Interviewer: What is the target, and where is the site?

Designer: It is a yippee-like protein from flowering plants, or possibly one domain of it. The site spans strands and neighbouring loops. Every structure and binding outcome here is computed, and none is measured.

Interviewer: The target sequence is: MAEGAVGPRLYCCFKCRNLVSCHDDIVSKTFRANNGRAILFSHAMNIILGPKEDRQLITGVHTIADVYCSDCGELLGWKYWKAYEESQKYKEGKIVLENFKIVKENW

The starting binder, a nanobody numbered sequentially along its chain, is: EVQLVESGGGLVQPGRSLTLSCAASGFTISGRLVGWYRQAPGKQRELVAAIKNDRINYADSVKGRFTISRDNAKNSIYLQMNSLRPEDTALYYCAAVSSGSYTDFYWGQGTQVTVSS

In silico complex, binder last:
């Protein structure tokens, strides 16, 4: 009975509750952003990408694009397009969503 | 050619009002997520207001002071900015979701708004 009531654990836009990712897509919960903690996901949905920009991070130069909610336009995080340091290439194609920009659903 | 052209920016005193306009060409804004974003020096570009169909989203910092509207017949988007504050100083960009899979924004080049005594 309890397992039959448990659906997928979801992450949604904090502003409009649009579905943007799932717990099963988490790669890492240990990211930090200027505004607090963030989560690295292998996949996100219902998002819009901003322009690609090269940015010098502590871990080296990366090409990133900002990530926006497709329903309400809120900035949620960024996508890694390219990492120039070999140790950072596991981020390529992955999306960071800031913790305060997402809410848990069906947990 | 796809273009978004902003106008209406300028220097104003705190407490005053401005109206920003954005004319779109090369595509239609109807049915798209469209809106205004702003970027102050040294800060990330942030949402000001966005509209999709009947849904409107305002940043908390502007709610009650700013009003977004659109005119599909004129293919244009507007931002009425009332009770302006120094922290509203920024380059204001018009944005619209691009065609195709709706995975990118078209951006204007921005119009400067400066709120200072």
């Amino acid at each position: 009975m309890a397992e039959g009531a448990v659906g997928p654990r979801l992450y949604c836009c904090f502003k409009c509750r649009n579905l943007v990712s799932c717990h099963d897509d988490i790669v890492s919960k240990t990211f930090r952003a200027n505004n607090g903690r963030a989560i690295l996901f292998s996949h996100a949905m219902n998002i819009i990408l901003g322009p690609k920009e090269d940015r010098q991070l502590i871990t080296g130069v990366h090409t990133i694009a900002d990530v926006y909610c497709s329903d309400c336009g809120e900035l949620l995080g960024w996508k890694y397009w390219k990492a120039y340091e070999e140790s950072q290439k596991y981020k390529e194609g992955k999306i960071v969503l800031e913790n305060f920009k997402i809410v848990k659903e069906n947990w | 050619e796809v273009q978004l052209v902003e106008s209406g920016g300028g220097l104003v005193q705190p407490g005053r009002s401005l109206t920003l306009s954005c004319a779109a060409s090369g595509f239609t804004i109807s049915g798209r997520l469209v809106g205004w974003y702003r970027q102050a020096p040294g800060k990330q570009r942030e949402l000001v207001a966005a509209i999709k169909n009947d849904r409107i989203n305002y940043a908390d910092s502007v709610k009650g002071r700013f009003t977004i509207s659109r005119d599909n017949a004129k293919n244009s988007i507007y931002l009425q900015m009332n009770s302006l504050r120094p922290e509203d100083t920024a380059l204001y960009y018009c944005a619209a979701v691009s065609s195709g899979s709706y995975t990118d924004f078209y951006w204007g080049q921005g119009t400067q708004v400066t709120v200072s005594s």

Which target residues form the site?

Designer: The strands supply I47, I48, L49, D66, Y68 and C69. The loops supply K15, C16, P51 and S70 through L75.

Interviewer: The first trial mutates the binder with L33->M, N57->S and Y58->F. L33, in CDR1, rests against target S70, D71 and C72. In CDR2, N57 hydrogen-bonds to target K15, E74 and the C72 backbone, while Y58's backbone bonds to K15. Is this affinity-enhancing, reducing or neutral?

Designer: Affinity-reducing, as predicted, so the start remains the current lead. M33 loses target D71, F58 keeps the backbone bond, and S57 only touches target C72. Serine may be too short for asparagine's bonds, though no mutation is isolated.

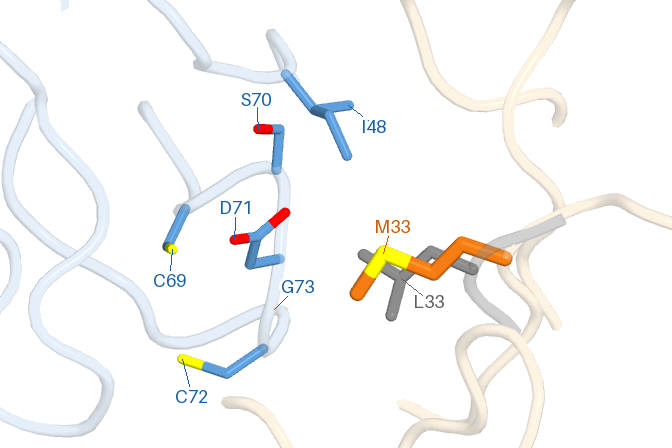
L33->M near target S70, D71 and C72, with the old side chain gray, the new one orange and target residues blue. The close-ups each come from a single predicted structure, whose polar contacts are dashed; the text counts only contacts that most of the models share.

Interviewer: Next come L33->I and, in CDR3, V97->D and Y102->W. L33 meets the target's S70 loop, V97 contacts target I48, and Y102 grazes target I47 and I48. Does the hold loosen?

Designer: Yes, the predicted hold is greatly reduced, with no reliable placement. A charge beside hydrophobic I48 is one possible cause.

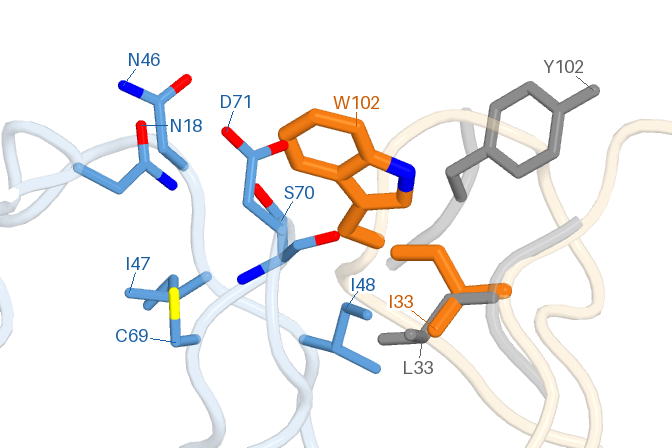
L33->I and Y102->W laid onto the earlier pose, near target I47, I48, S70 and D71.

Interviewer: Y58 reaches target K15 through its backbone. Does Y58->W weaken or strengthen binding?

Designer: Neither; predicted binding is about steady. W58 keeps that bond, which presumably depends little on the aromatic side chain.

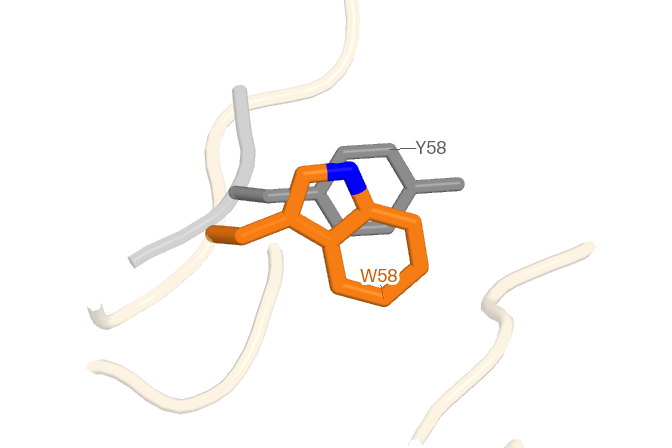
Y58->W, with no target residue close enough to draw.

Interviewer: F105, in CDR3, lies against target I48 and Y68. Does F105->T outperform the current lead?

Designer: No, it is predicted to underperform by far, and its position is uncertain. Threonine probably cannot cover the hydrophobic surface that the ring does.

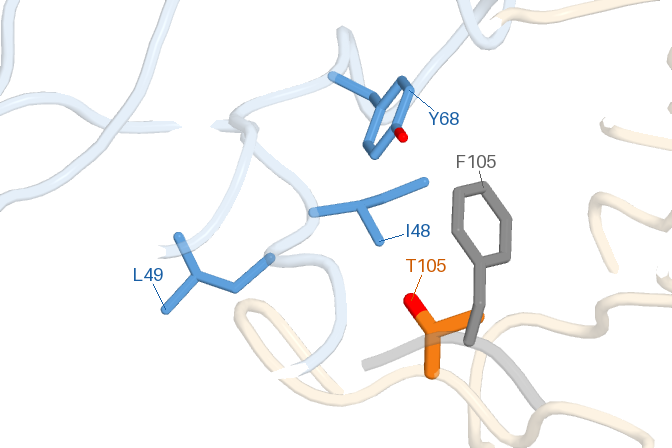
F105->T near target I48, L49 and Y68.

Interviewer: S101, also in CDR3, has no consistent target contact. True or false: S101->E binds less tightly.

Designer: False; modelled binding is roughly equal. E101 finds no steady partner either. Binder Q44 gains a hydrogen bond to target D66, without evident benefit.

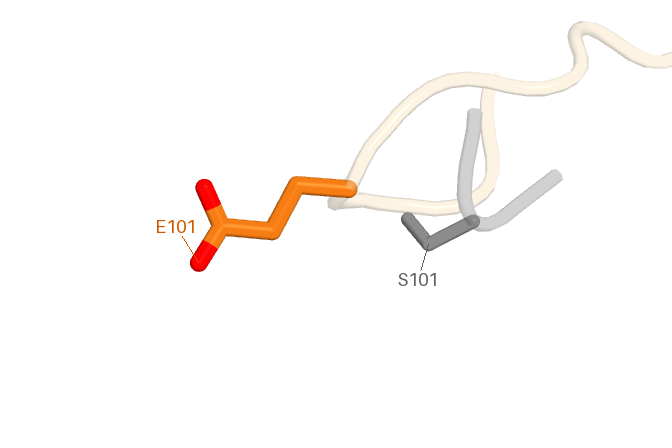
S101->E, with no target residue near enough to show.

Interviewer: How would you categorise F105->Y, which adds a hydroxyl to the ring touching target I48 and Y68?

Designer: Affinity-reducing in the prediction, with no dependable pose. The hydroxyl may be too polar or bulky here.

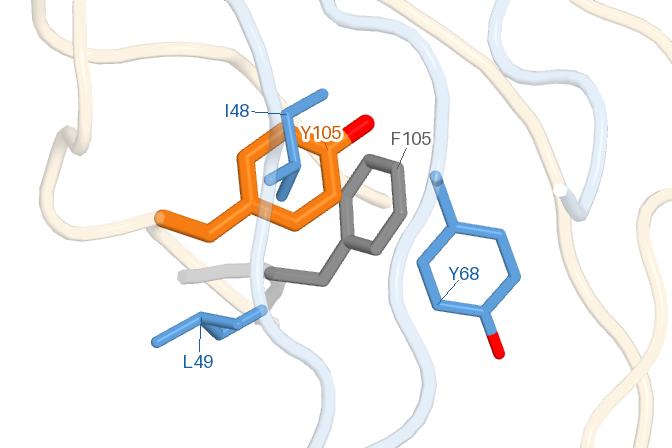
F105->Y beside target I48, L49 and Y68.

Interviewer: Now Y102->E, T103->A and D104->E, all in CDR3. Y102 brushes target I47 and I48, T103 pairs backbones with target L49, and D104 skims I48 and L49. Is the hold reduced?

Designer: No, the predicted hold becomes firmer, and all three carry forward into the current lead. A103 keeps the backbone bond and adds contact with target I48. E102 has no steady partner, and E104 stays marginal. Alanine may fit the strand better, but the credit belongs to the set.

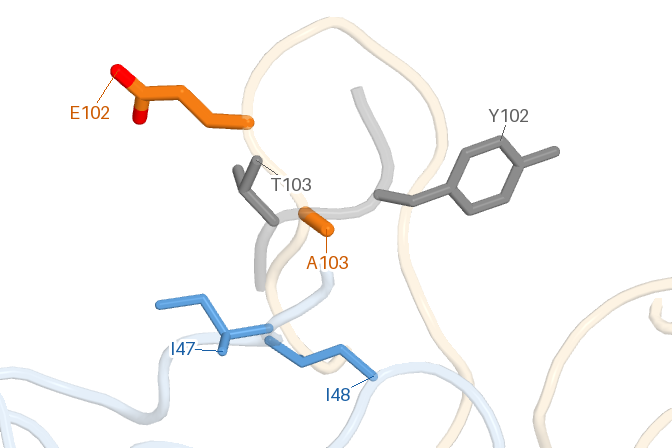
T103->A and Y102->E near target I47 and I48.

Interviewer: V97 sits against target I48. Does V97->Y weaken or strengthen binding?

Designer: It weakens predicted binding. Y97 still touches I48, and binder L33 gains contact with target S70, so the contacts don't explain the decline. The ring may crowd this spot.

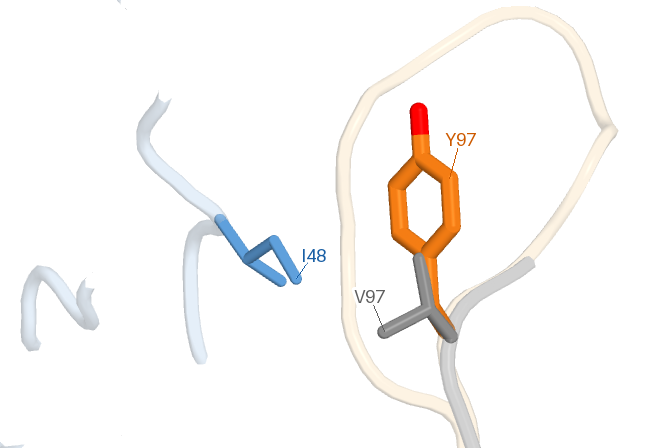
V97->Y beside target I48.

Interviewer: N57->R replaces the asparagine bonded to target K15, C72 and E74. Is it correct that this beats the current lead?

Designer: Incorrect; computed binding falls far behind. R57 merely touches C72, and binder Y58 loses its bond to K15 too. Arginine seems too long for this network, and the target's lysine may repel it.

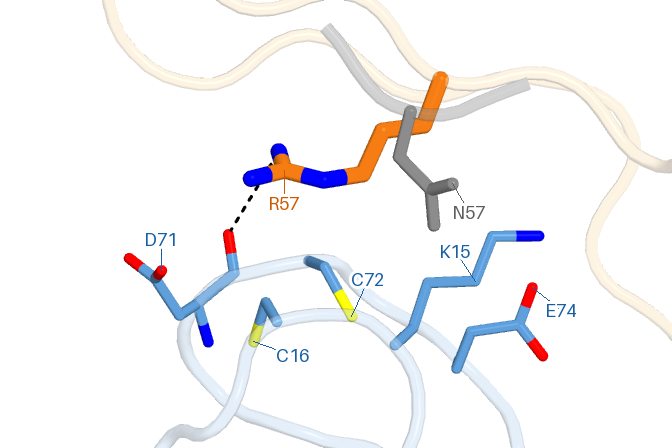
N57->R near target K15, C72 and E74.

Interviewer: Take L33->T, E104->I and F105->M. In the current lead, L33 touches target C72, E104 grazes target I48 and L49, and F105 covers target I48 and Y68. True or false: binding is less tight.

Designer: True, far less in the prediction. I104 stays marginal, while M105 keeps both contacts and adds a backbone bond to L49. However, T33 loses steady contact, and binder N57 loses its bonds to target K15 and E74. Mutations can apparently disturb an unchanged residue.

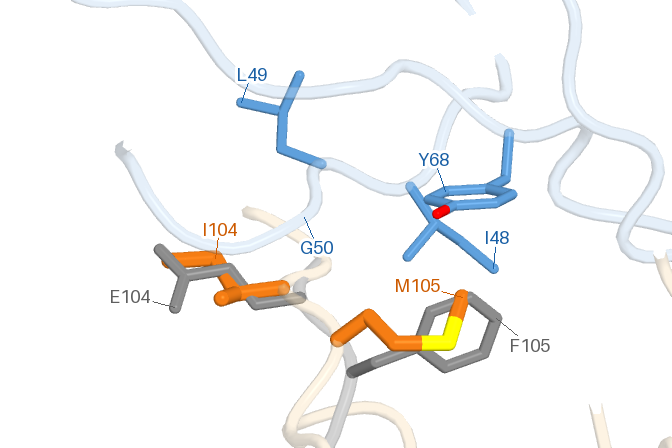
F105->M and E104->I near target I48, L49 and Y68.

Interviewer: Categorise R55->L, A103->L and F105->H together. R55, in CDR2, forms a salt bridge with target D71, A103 meets target I48 and L49, and F105 meets target I48 and Y68.

Designer: Strongly affinity-reducing, as modelled, with no trustworthy pose. Leucine cannot form that bridge and histidine is more polar than phenylalanine, but their effects cannot be separated.

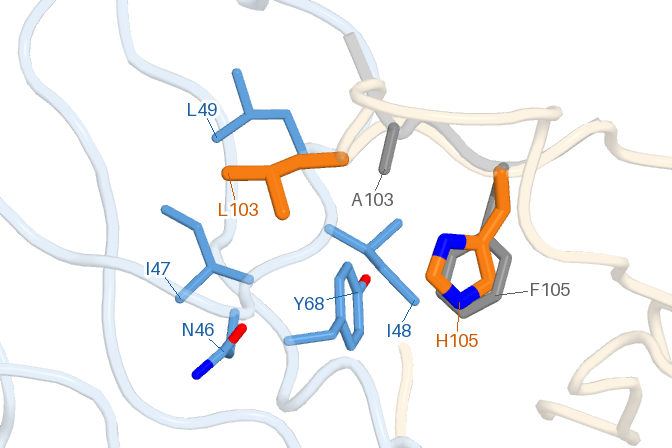
A103->L and F105->H laid onto the earlier pose, near target I48, L49 and Y68.

Interviewer: What about N57->W, V97->W and A103->L? N57 bonds to target K15, C72 and E74, while the other two touch target I48. Does the hold suffer?

Designer: Yes, the predicted hold drops sharply, and no placement is convincing. All three side chains grow, so crowding is plausible.

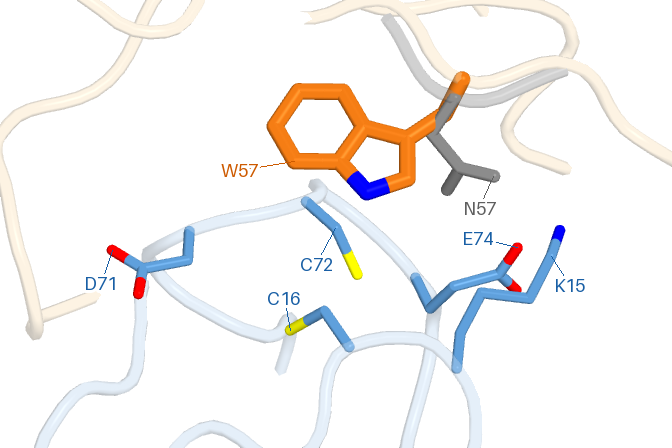
N57->W laid onto the earlier pose, near target K15, C72 and E74.

Interviewer: Next are L33->G, N57->D and E104->W. L33 touches target C72, N57 links target K15, C72 and E74, and E104 skims the target strand. Weaker or stronger?

Designer: Predicted binding is much weaker, and the pose is unresolved. Glycine removes a hydrophobic side chain, and aspartate may repel E74.

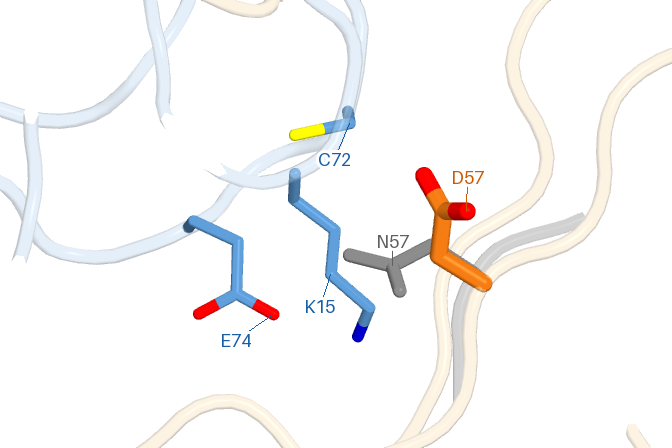
N57->D laid onto the earlier pose, beside target K15, C72 and E74.

Interviewer: R55->K, N57->L and E104->D alter the bridge to target D71, the bonds around target K15, and a glancing strand contact. Does this variant outperform the current lead?

Designer: No, it is expected to underperform badly, with no reliable pose. Two mutations preserve charge, so leucine, whose side chain cannot hydrogen-bond, is a suspect, though unproven.

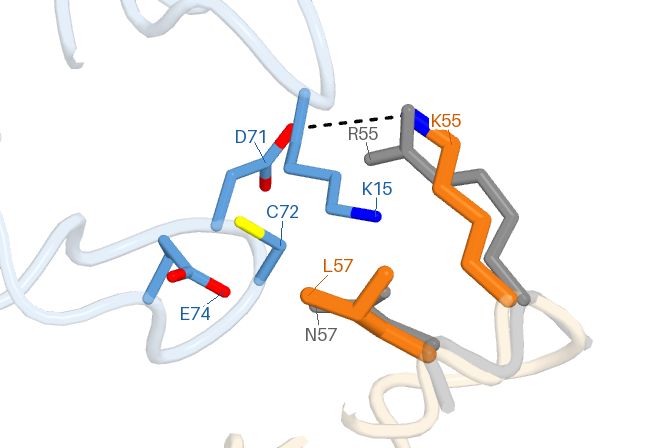
N57->L and R55->K near target K15, D71, C72 and E74.

Interviewer: V97->A changes the side chain against target I48. True or false: it binds less tightly.

Designer: False; it is predicted to bind more tightly and becomes the current lead. A97 still touches I48, and binder L33 now reaches it too. The smaller residue probably makes room, consistent with tyrosine's poorer result.

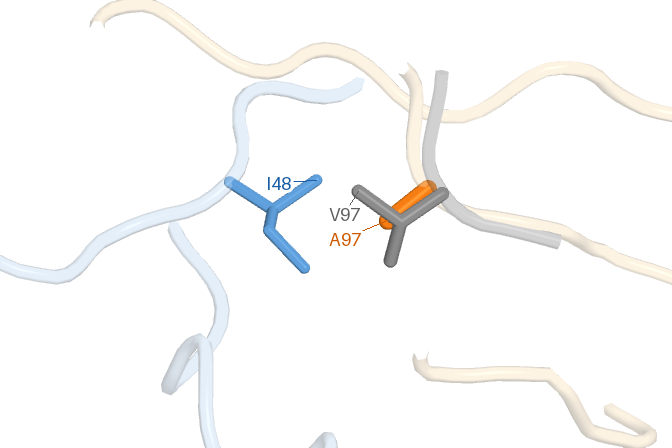
V97->A beside target I48.

Interviewer: How do you categorise R55->K, N57->L and A103->S? R55 pairs with target D71, N57 with target K15, C72 and E74, and A103 with target L49's backbone.

Designer: Strongly affinity-reducing, by prediction. S103 keeps its backbone bond, but K55 has no steady partner and L57 only touches C72. Binder Y58 loses K15, which gains a salt bridge with binder D60. That apparently cannot replace the lost bonds.

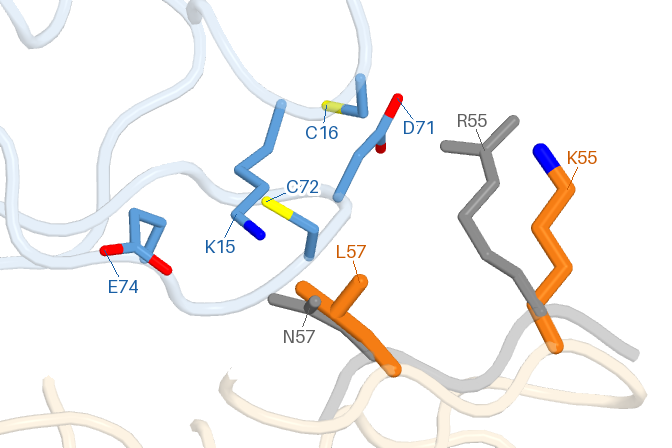
N57->L and R55->K beside target K15, C16, D71, C72 and E74.

Interviewer: Consider L33->T, R55->Q and A97->V. L33 touches target I48 and C72, R55 bridges to target D71, and A97 meets I48. Is the hold reduced?

Designer: Yes, the modelled hold is much reduced, with no dependable placement. This reverses a favourable mutation, removes a charge and shortens a hydrophobic side chain, and each may contribute.

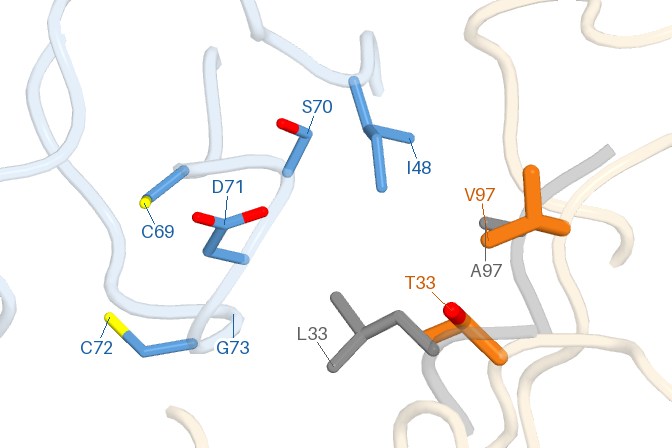
L33->T and A97->V near target I48, D71 and C72.

Interviewer: Which design is best overall?

Designer: The one carrying V97->A, Y102->E, T103->A and D104->E. Its predicted binding is far better than the start's, with moderate confidence in the interface. Its sequence is: EVQLVESGGGLVQPGRSLTLSCAASGFTISGRLVGWYRQAPGKQRELVAAIKNDRINYADSVKGRFTISRDNAKNSIYLQMNSLRPEDTALYYCAAASSGSEAEFYWGQGTQVTVSS

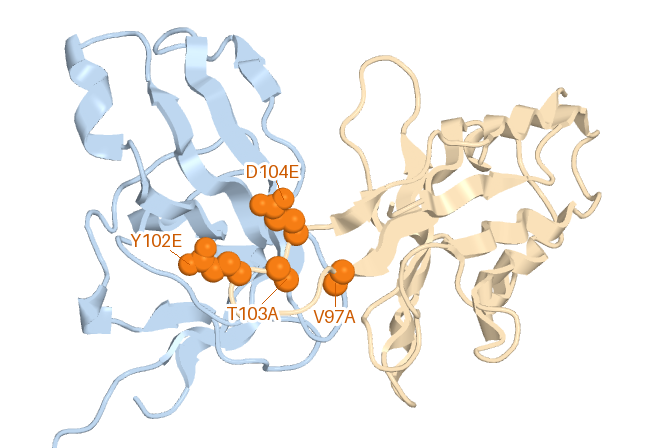
The final complex, with the target pale blue, the binder pale orange and side chains that differ from the start as orange spheres.

Interviewer: What does this target want from a binder?

Designer: Along the strands, the predictions favour phenylalanine at binder position 105, against target I48 and Y68, and a small alanine at 97. Binder positions 103 and 105 pair backbones with target L49, while framework Y37 and W107 meet target Y68.

At the loops, they favour binder N57 bonding to target K15, C72 and E74, positive K52 and R55 facing target D71, and hydrophobic L33 spanning target C72 and I48. Positions 33 and 55 change only in combinations, and 52 never does, so those preferences are less certain.

Binder positions 58 and 101 tolerate the single mutations tried. The predictions argue against bulk at 97, smaller or more polar residues at 105, and replacing N57.